Researcher: The target is the bacterial cytochrome c-550 PedF. Its sequence is MAHAHGDVTPQPVDVSTLKPLGEKLLGVNPYRGDKEAVKEAIKVGEVGYAKNCARCHGLHAVSGGVSPELRTLDSDKETDQYFLDITLHGRTRNGKVYMPGFQGVMGQEAIWAIRSYIEAQPKN

The starting minibinder is SREELLKAFREFFDRALKRLLRKKGPKEVSESKIQVFAWEIIVEQDIEATPEEMKEILNKVVEYVKEGKPEEAKELIEKILLR

Structure prediction before any mutation:
Amino acid sequence: MAHAHGDVTPQPVDVSTLKPLGEKLLGVNPYRGDKEAVKEAIKVGEVGYAKNCARCHGLHAVSGGVSPELRTLDSDKETDQYFLDITLHGRTRNGKVYMPGFQGVMGQEAIWAIRSYIEAQPKN
Amino acid sequence: SREELLKAFREFFDRALKRLLRKKGPKEVSESKIQVFAWEIIVEQDIEATPEEMKEILNKVVEYVKEGKPEEAKELIEKILLR
């Protein structure tokens, strides 16, 4: 059976050990600037990535397919905003799911934890 | 119509390209941002292609933009949309 990129069912991520971020969505990864919080965010993010991202984006964020290789993403504000948007809303065109949306399954703590894990992977 | 399809594509492409190159030229903007640009174009146009063809299209778009030849990338996509 061939697996389309969008056949991943969103899985919740346990963020109970992370610094709560509140309901207002942040425009940058807040864990990146917090030396203590980022270590836990990476641990949580590794689990969240494995459950939700690795099938399409590859182990350790190394993609061999048409999905973007996430470990090469920049760590700037513009990329954080893009990462938040595409993770929450996904991309669907004409009934084809290119990237599932995780809104309602993952809150921003999980998303920024996954982002932190990705940022921690070796580049090139 | 085909004309309306191409017009919508060109407007999307031009807007996305302007955003991509807003701060840095094609030789300074990161390759990862160019790859995201190319992927978003393909997704927006819902291009029908095999995984192998899709990878080839992505690589060509990225290469053209890196070389400062975005019109070549646009023409490539136009030909695909009209096939």
């Amino acid at each position: 059976m061939a697996h389309a990129h969008g056949d991943v069912t969103p899985q919740p991520v346990d963020v109970s050990t992370l610094k709560p971020l509140g309901e207002k969505l942040l425009g940058v990864n807040p864990y990146r600037g917090d030396k203590e919080a980022v270590k836990e965010a990476i641990k949580v993010g590794e689990v969240g990535y494995a459950k939700n991202c690795a099938r399409c984006h590859g182990l350790h964020a190394v993609s061999g397919g048409v999905s973007p290789e996430l470990r090469t993403l920049d760590s700037d504000k513009e990329t954080d905003q893009y990462f938040l948007d595409i993770t929450l809303h996904g991309r669907t065109r004409n009934g084809k799911v290119y990237m599932p949306g995780f809104q309602g399954v993952m809150g921003q703590e999980a998303i920024w934890a996954i982002r932190s894990y990705i940022e921690a992977q070796p580049k090139n | 119509s085909r004309e309306e399809l191409l017009k919508a594509f060109r407007e999307f492409f031009d807007r996305a390209l302007k955003r991509l190159l807003r701060k840095k030229g094609p030789k300074e903007v990161s390759e990862s941002k160019i790859q995201v640009f190319a992927w978003e174009i393909i997704v927006e146009q819902d291009i029908e292609a095999t995984p192998e063809e899709m990878k080839e299209i992505l690589n060509k778009v990225v290469e053209y933009v890196k070389e400062g030849k975005p019109e070549e990338a646009k023409e490539l996509i136009e030909k695909i949309l009209l096939r």

What is the site like?

Modeller: It spans an extended loop, a helix and nearby strands. The binder's second helix lies across target Pro68, Tyr82 and Ile86, between the target's acidic Asp74 and Asp76 and its basic Arg91 and Arg93. All structures and binding outcomes here are computed predictions, not measurements.

Researcher: Each round alters the best design so far. What do Ser32Asp and Glu44Tyr do together?

Modeller: The modelled interaction gets much weaker. In the second helix, Asp32 brings negative charge near target Asp74, while Tyr44 gives up the salt bridge to target Arg93. Either could be costly.

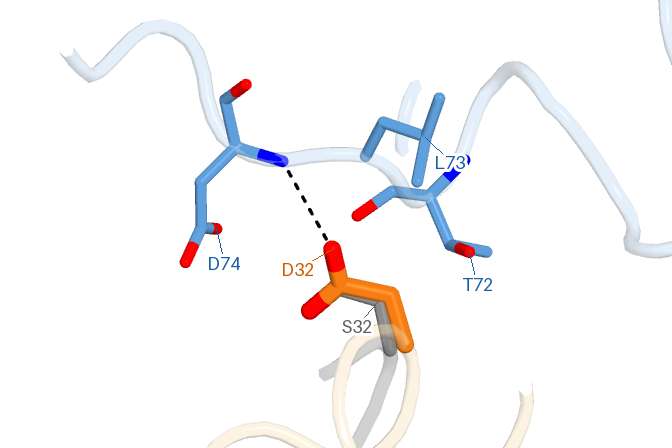
Ser32Asp beside target Thr72, Leu73 and Asp74, with the old side chain gray, the new one orange and target residues blue. Each close-up shows one of several predicted models, with close polar atoms joined by dashes; the text follows the consensus of the predictions, so the two can differ.

Researcher: And Pro51Leu, in the third helix?

Modeller: It weakens the modelled interaction. Proline grazes target Val66, whereas leucine rests against target Pro68. Binder Ser32 loses its hold on target Thr72, so fitting the larger side chain may disturb distant contacts.

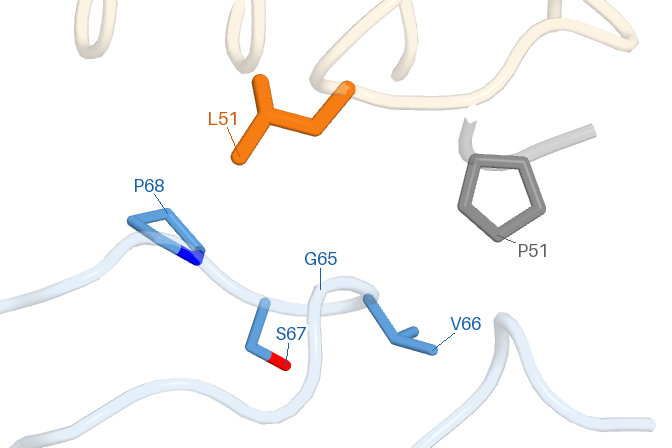
Pro51Leu near target Val66 and Pro68, with the old binder overlaid on the new pose.

Researcher: What about Glu40Tyr with Val43Trp, both in the second helix?

Modeller: The modelled interaction is far weaker, with no reliable placement of the binder. Originally, Glu40 hydrogen-bonds to target Tyr82 and pairs with Arg91, while Val43 sits against target Arg91 and Tyr98. Lost charge or added bulk could be responsible.

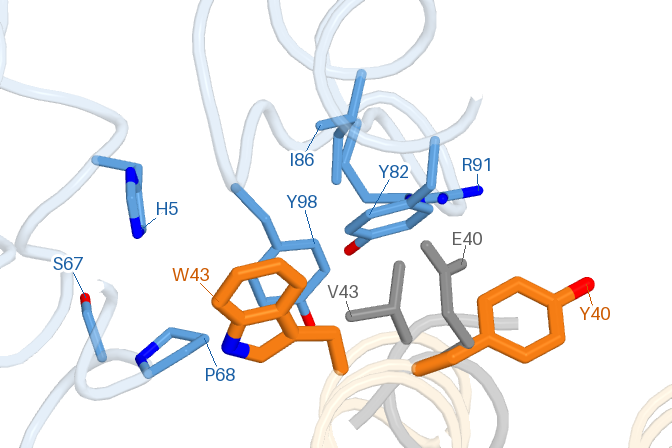
Glu40Tyr and Val43Trp near target Tyr82, Arg91 and Tyr98.

Researcher: How does Asp46Leu fare, in the loop after that helix?

Modeller: The modelled interaction gets weaker. Leucine lies against target Arg93 and Asn94 but cannot make aspartate's hydrogen bonds to Asn94 and Tyr98, which suggests those bonds matter.

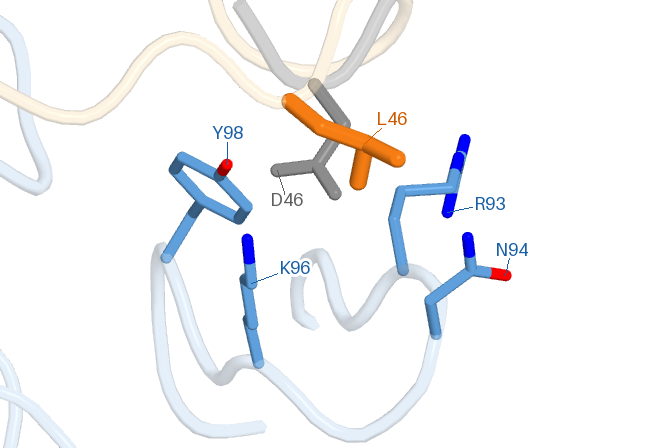
Asp46Leu among target Arg93, Asn94, Lys96 and Tyr98.

Researcher: And Lys55Glu, in the third helix?

Modeller: This gives a weaker modelled interaction. Lysine donates a hydrogen bond to the backbone of target Gly64. Glutamate cannot, and only brushes target Val66, which may explain the decline.

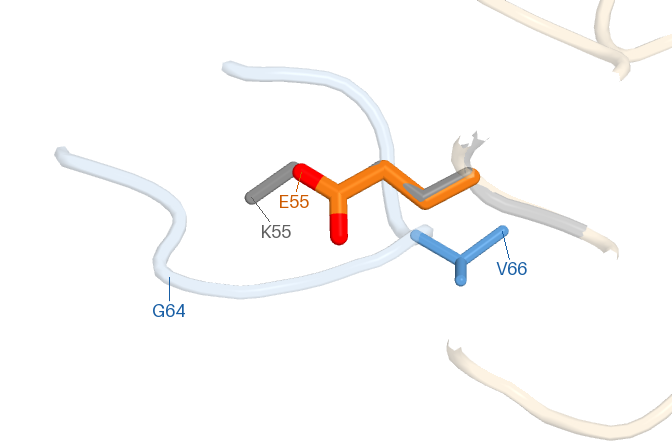
Lys55Glu near target Gly64 and Val66.

Researcher: What does the loop substitution Ile47Thr do?

Modeller: The modelled interaction stays about the same, so the starting design stands. Isoleucine only skims target Tyr98, and threonine skims Tyr98 and Lys96, so little seems to be at stake.

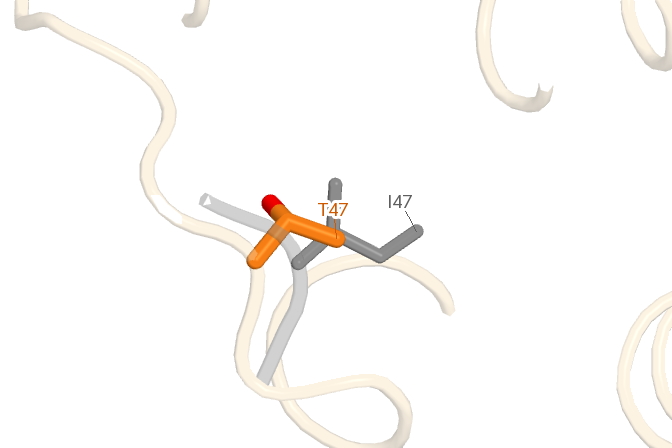
Ile47Thr, with no target residue near enough to draw.

Researcher: What about Ser30Asp with Asp46Asn, both in loops?

Modeller: The modelled interaction weakens sharply, and the binder's position becomes uncertain. Ser30 normally hydrogen-bonds to target Asp74, which could repel an aspartate. Asn46 removes a negative charge near target Arg93 and Lys96. Their effects cannot be separated.

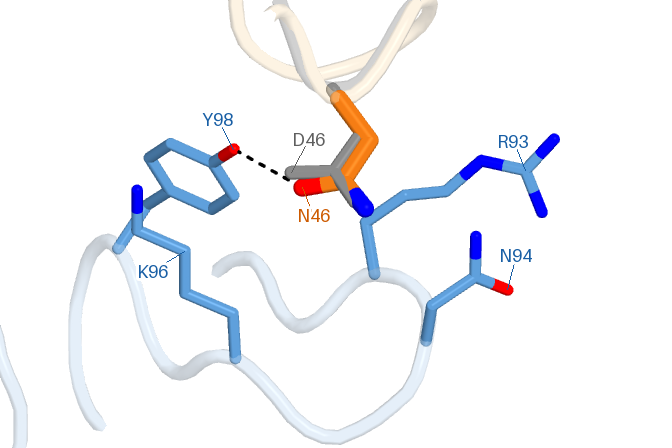
Asp46Asn near target Arg93, Asn94, Lys96 and Tyr98.

Researcher: And Glu40Phe alone?

Modeller: It makes the modelled interaction much weaker. The hydrogen bond to target Tyr82 and salt bridge to Arg91 disappear, the ring hardly reaches Tyr82, and the binder shifts. Glutamate's carboxylate looks like an anchor.

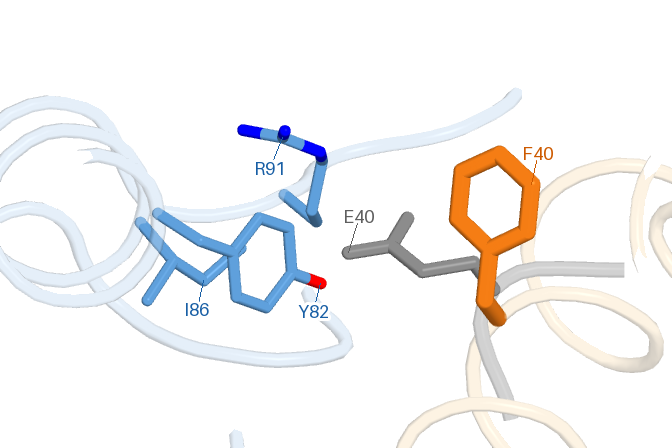
Glu40Phe beside target Tyr82, Ile86 and Arg91.

Researcher: What happens with Val36Ile, in the second helix?

Modeller: The modelled interaction gets stronger, making this the best design so far. Both residues lean on target Tyr82, and binder Lys33 now also touches target Glu78. The extra carbon may fill the hydrophobic space better, though the contacts do not establish that.

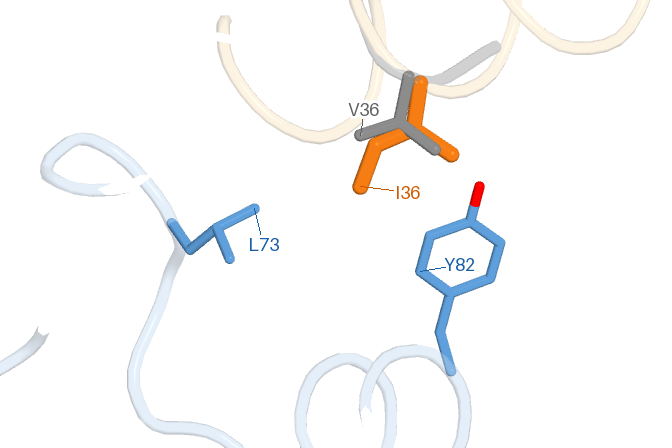
Val36Ile beside target Leu73 and Tyr82.

Researcher: With Ile36 kept, what do Asp46Gln and Met54Phe do?

Modeller: Together they weaken the modelled interaction. Gln46 retains the hydrogen bond to target Asn94 but loses the one to Tyr98. In the third helix, Phe54 meets target Val66 as methionine does. The lost bond is a plausible cause, but neither substitution is isolated.

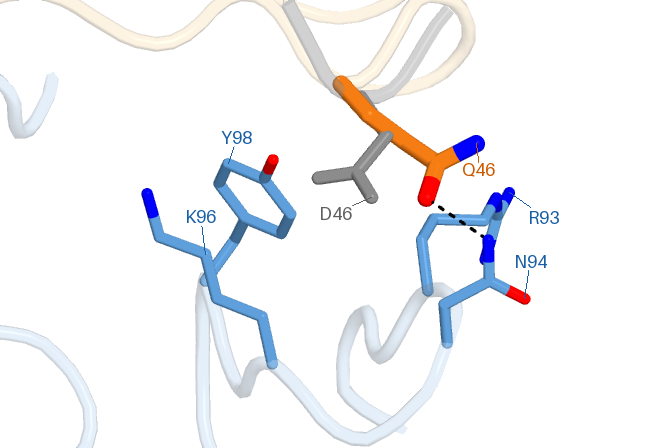
Asp46Gln among target Arg93, Asn94, Lys96 and Tyr98.

Researcher: How about Glu44Thr?

Modeller: The modelled interaction comes out weaker. Either residue hydrogen-bonds to target Arg93 through its own backbone, so local contacts explain little. Farther away, binder Ser30, Ser32 and Lys33 lose their bonds to target Asp74, which may account for it.

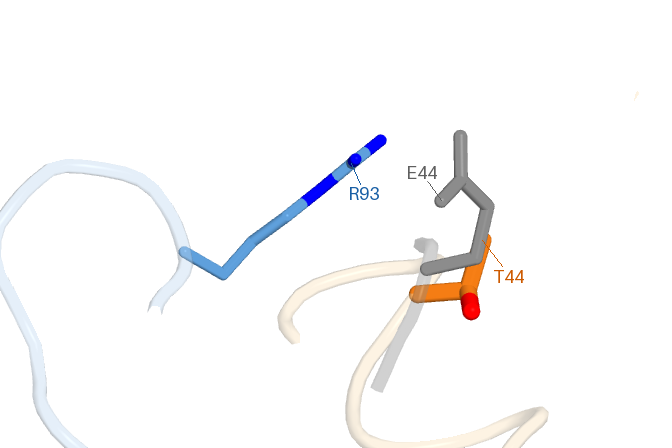
Glu44Thr beside target Arg93.

Researcher: And Glu40Asp?

Modeller: The modelled interaction gets weaker. Aspartate keeps the hydrogen bond to target Tyr82 but loses the packing against it and the salt bridge to Arg91. Reach apparently matters as well as charge.

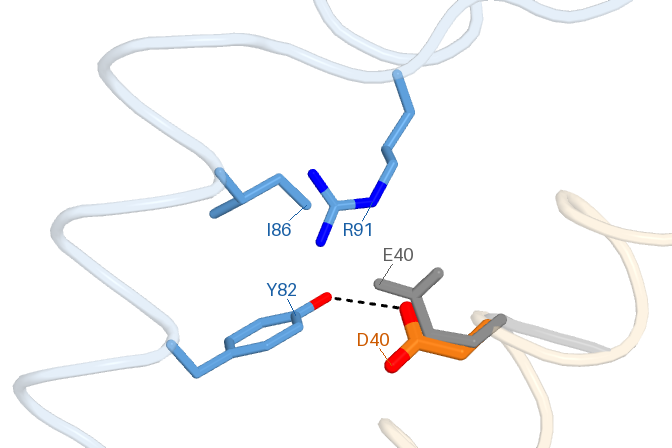
Glu40Asp near target Tyr82, Ile86 and Arg91.

Researcher: What about Lys33Tyr with Val43Ala, both in the second helix?

Modeller: They leave the modelled interaction far weaker. Tyr33 trades lysine's salt bridges with target Asp74 and Asp76 for packing and hydrogen bonds around Asp74 and Thr79, while binder Ser30 and Ser32 lose their bonds to Asp74. Ala43 still touches target Tyr98, with less surface to offer. Either substitution could contribute.

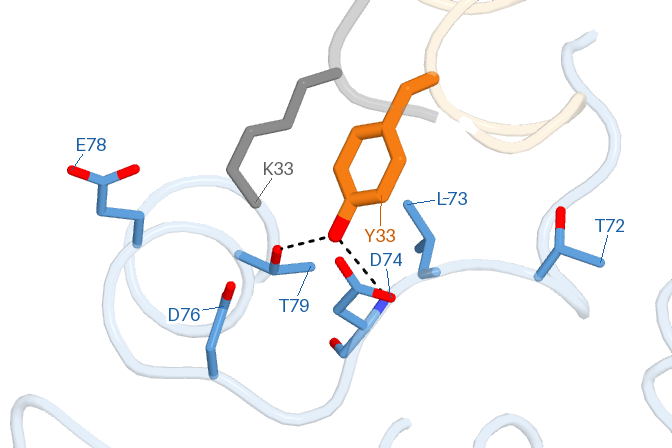
Lys33Tyr near target Leu73, Asp74, Asp76 and Thr79.

Researcher: And Glu40Leu?

Modeller: The modelled interaction is much weaker, and no dependable pose emerges. Leucine can replace neither glutamate's hydrogen bond to target Tyr82 nor its salt bridge to Arg91, so hydrophobic bulk seems a poor substitute.

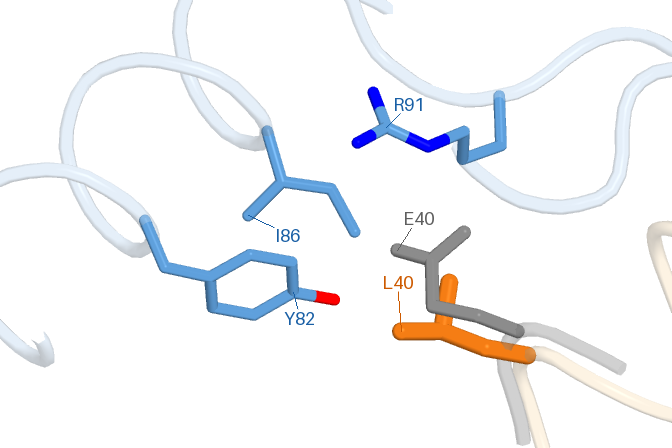
Glu40Leu near target Tyr82, Ile86 and Arg91.

Researcher: What do Lys33Asn and Leu58Phe do together?

Modeller: They strengthen the modelled interaction and join Ile36 in the best design so far. Asn33 replaces lysine's salt bridges with hydrogen bonds to target Asp74 and Thr79, while binder Lys24 now pairs with Asp74. In the third helix, Leu58 scarcely reaches target Val66, but Phe58 settles against Ser67 and Pro68, a natural partner for an aromatic ring. Neither substitution can be credited alone.

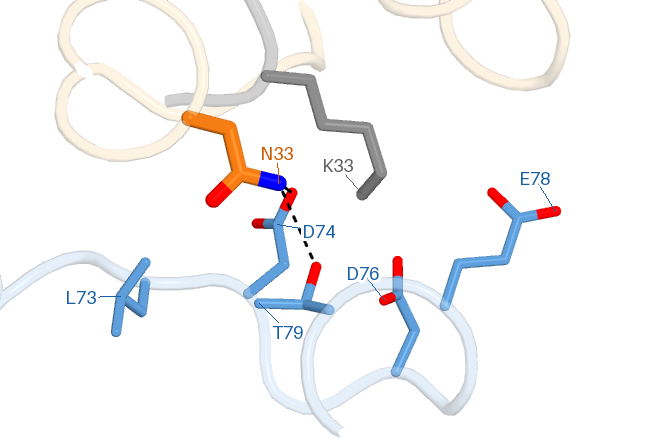
Lys33Asn near target Asp74, Asp76 and Thr79.

Researcher: On that design, what about the loop substitution Lys23His?

Modeller: The modelled interaction is essentially unchanged, and Lys23 stays. Histidine hydrogen-bonds to target Glu78, which lysine only grazes, but a bond at this edge may do little more than replace one with water.

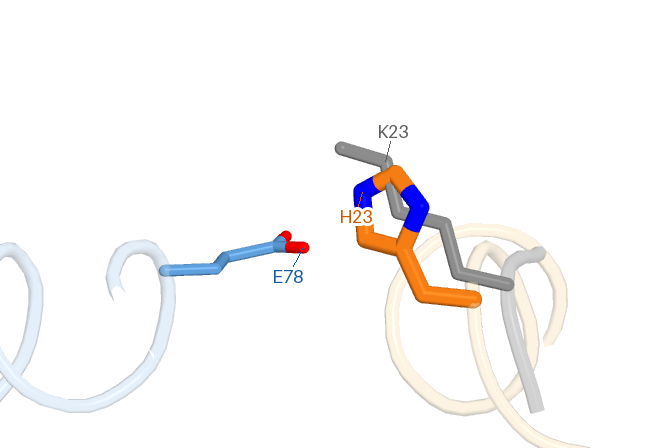
Lys23His beside target Glu78.

Researcher: And Met54Ile?

Modeller: The modelled interaction gets weaker. Isoleucine presses against target Val66, where methionine now only brushes Gly65 and Val66. The contacts do not explain the decline.

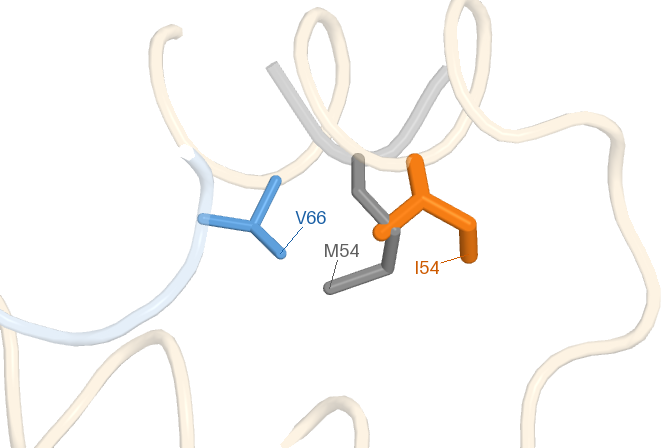
Met54Ile beside target Val66, with the old binder overlaid on the new pose.

Researcher: Which design is best overall?

Modeller: The one carrying Lys33Asn, Val36Ile and Leu58Phe. Its modelled interaction is much stronger than the starting design's, and its interface is confidently predicted. Its sequence is SREELLKAFREFFDRALKRLLRKKGPKEVSESNIQIFAWEIIVEQDIEATPEEMKEIFNKVVEYVKEGKPEEAKELIEKILLR

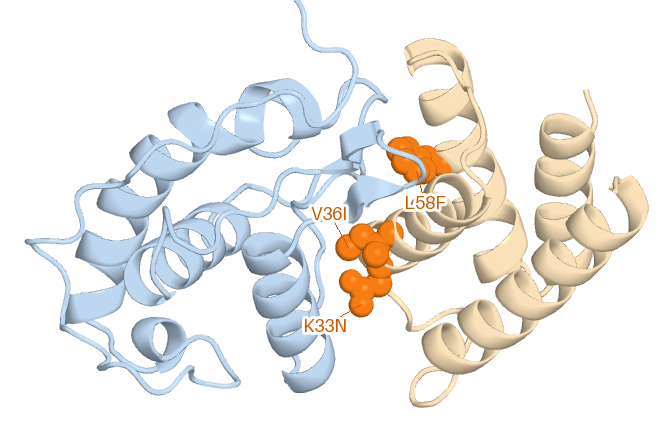
The final complex, with the target pale blue, the binder pale orange and side chains that differ from the start as orange spheres.

Researcher: What does this target want from a binder?

Modeller: The predictions favor a hydrophobic centre with well-matched polar groups around it. Binder Ile36 covers target Pro68 and Tyr82, and Phe58 meets Ser67 and Pro68. Binder Trp39, never varied, spans target Pro68, Ile86, Arg91, Tyr98 and Met99.

On the target's basic side, they favor glutamate at binder position 40, long enough to join Tyr82 and Arg91. They also favor binder Glu44 beside target Arg93, and binder Asp46 bonding to target Asn94, Lys96 and Tyr98. On the acidic side, small neutral hydrogen-bonders suit binder positions 30, 32 and 33, facing target Thr72, Asp74 and Thr79, though that evidence comes from paired substitutions.

They argue against shortening binder Glu40, making positions 40 or 46 hydrophobic, reversing the charge of binder Lys55 and, less certainly, placing acids near target Asp74. Added packing is not enough by itself, since binder Leu51 and Ile54 each gain contact yet weaken the modelled interaction.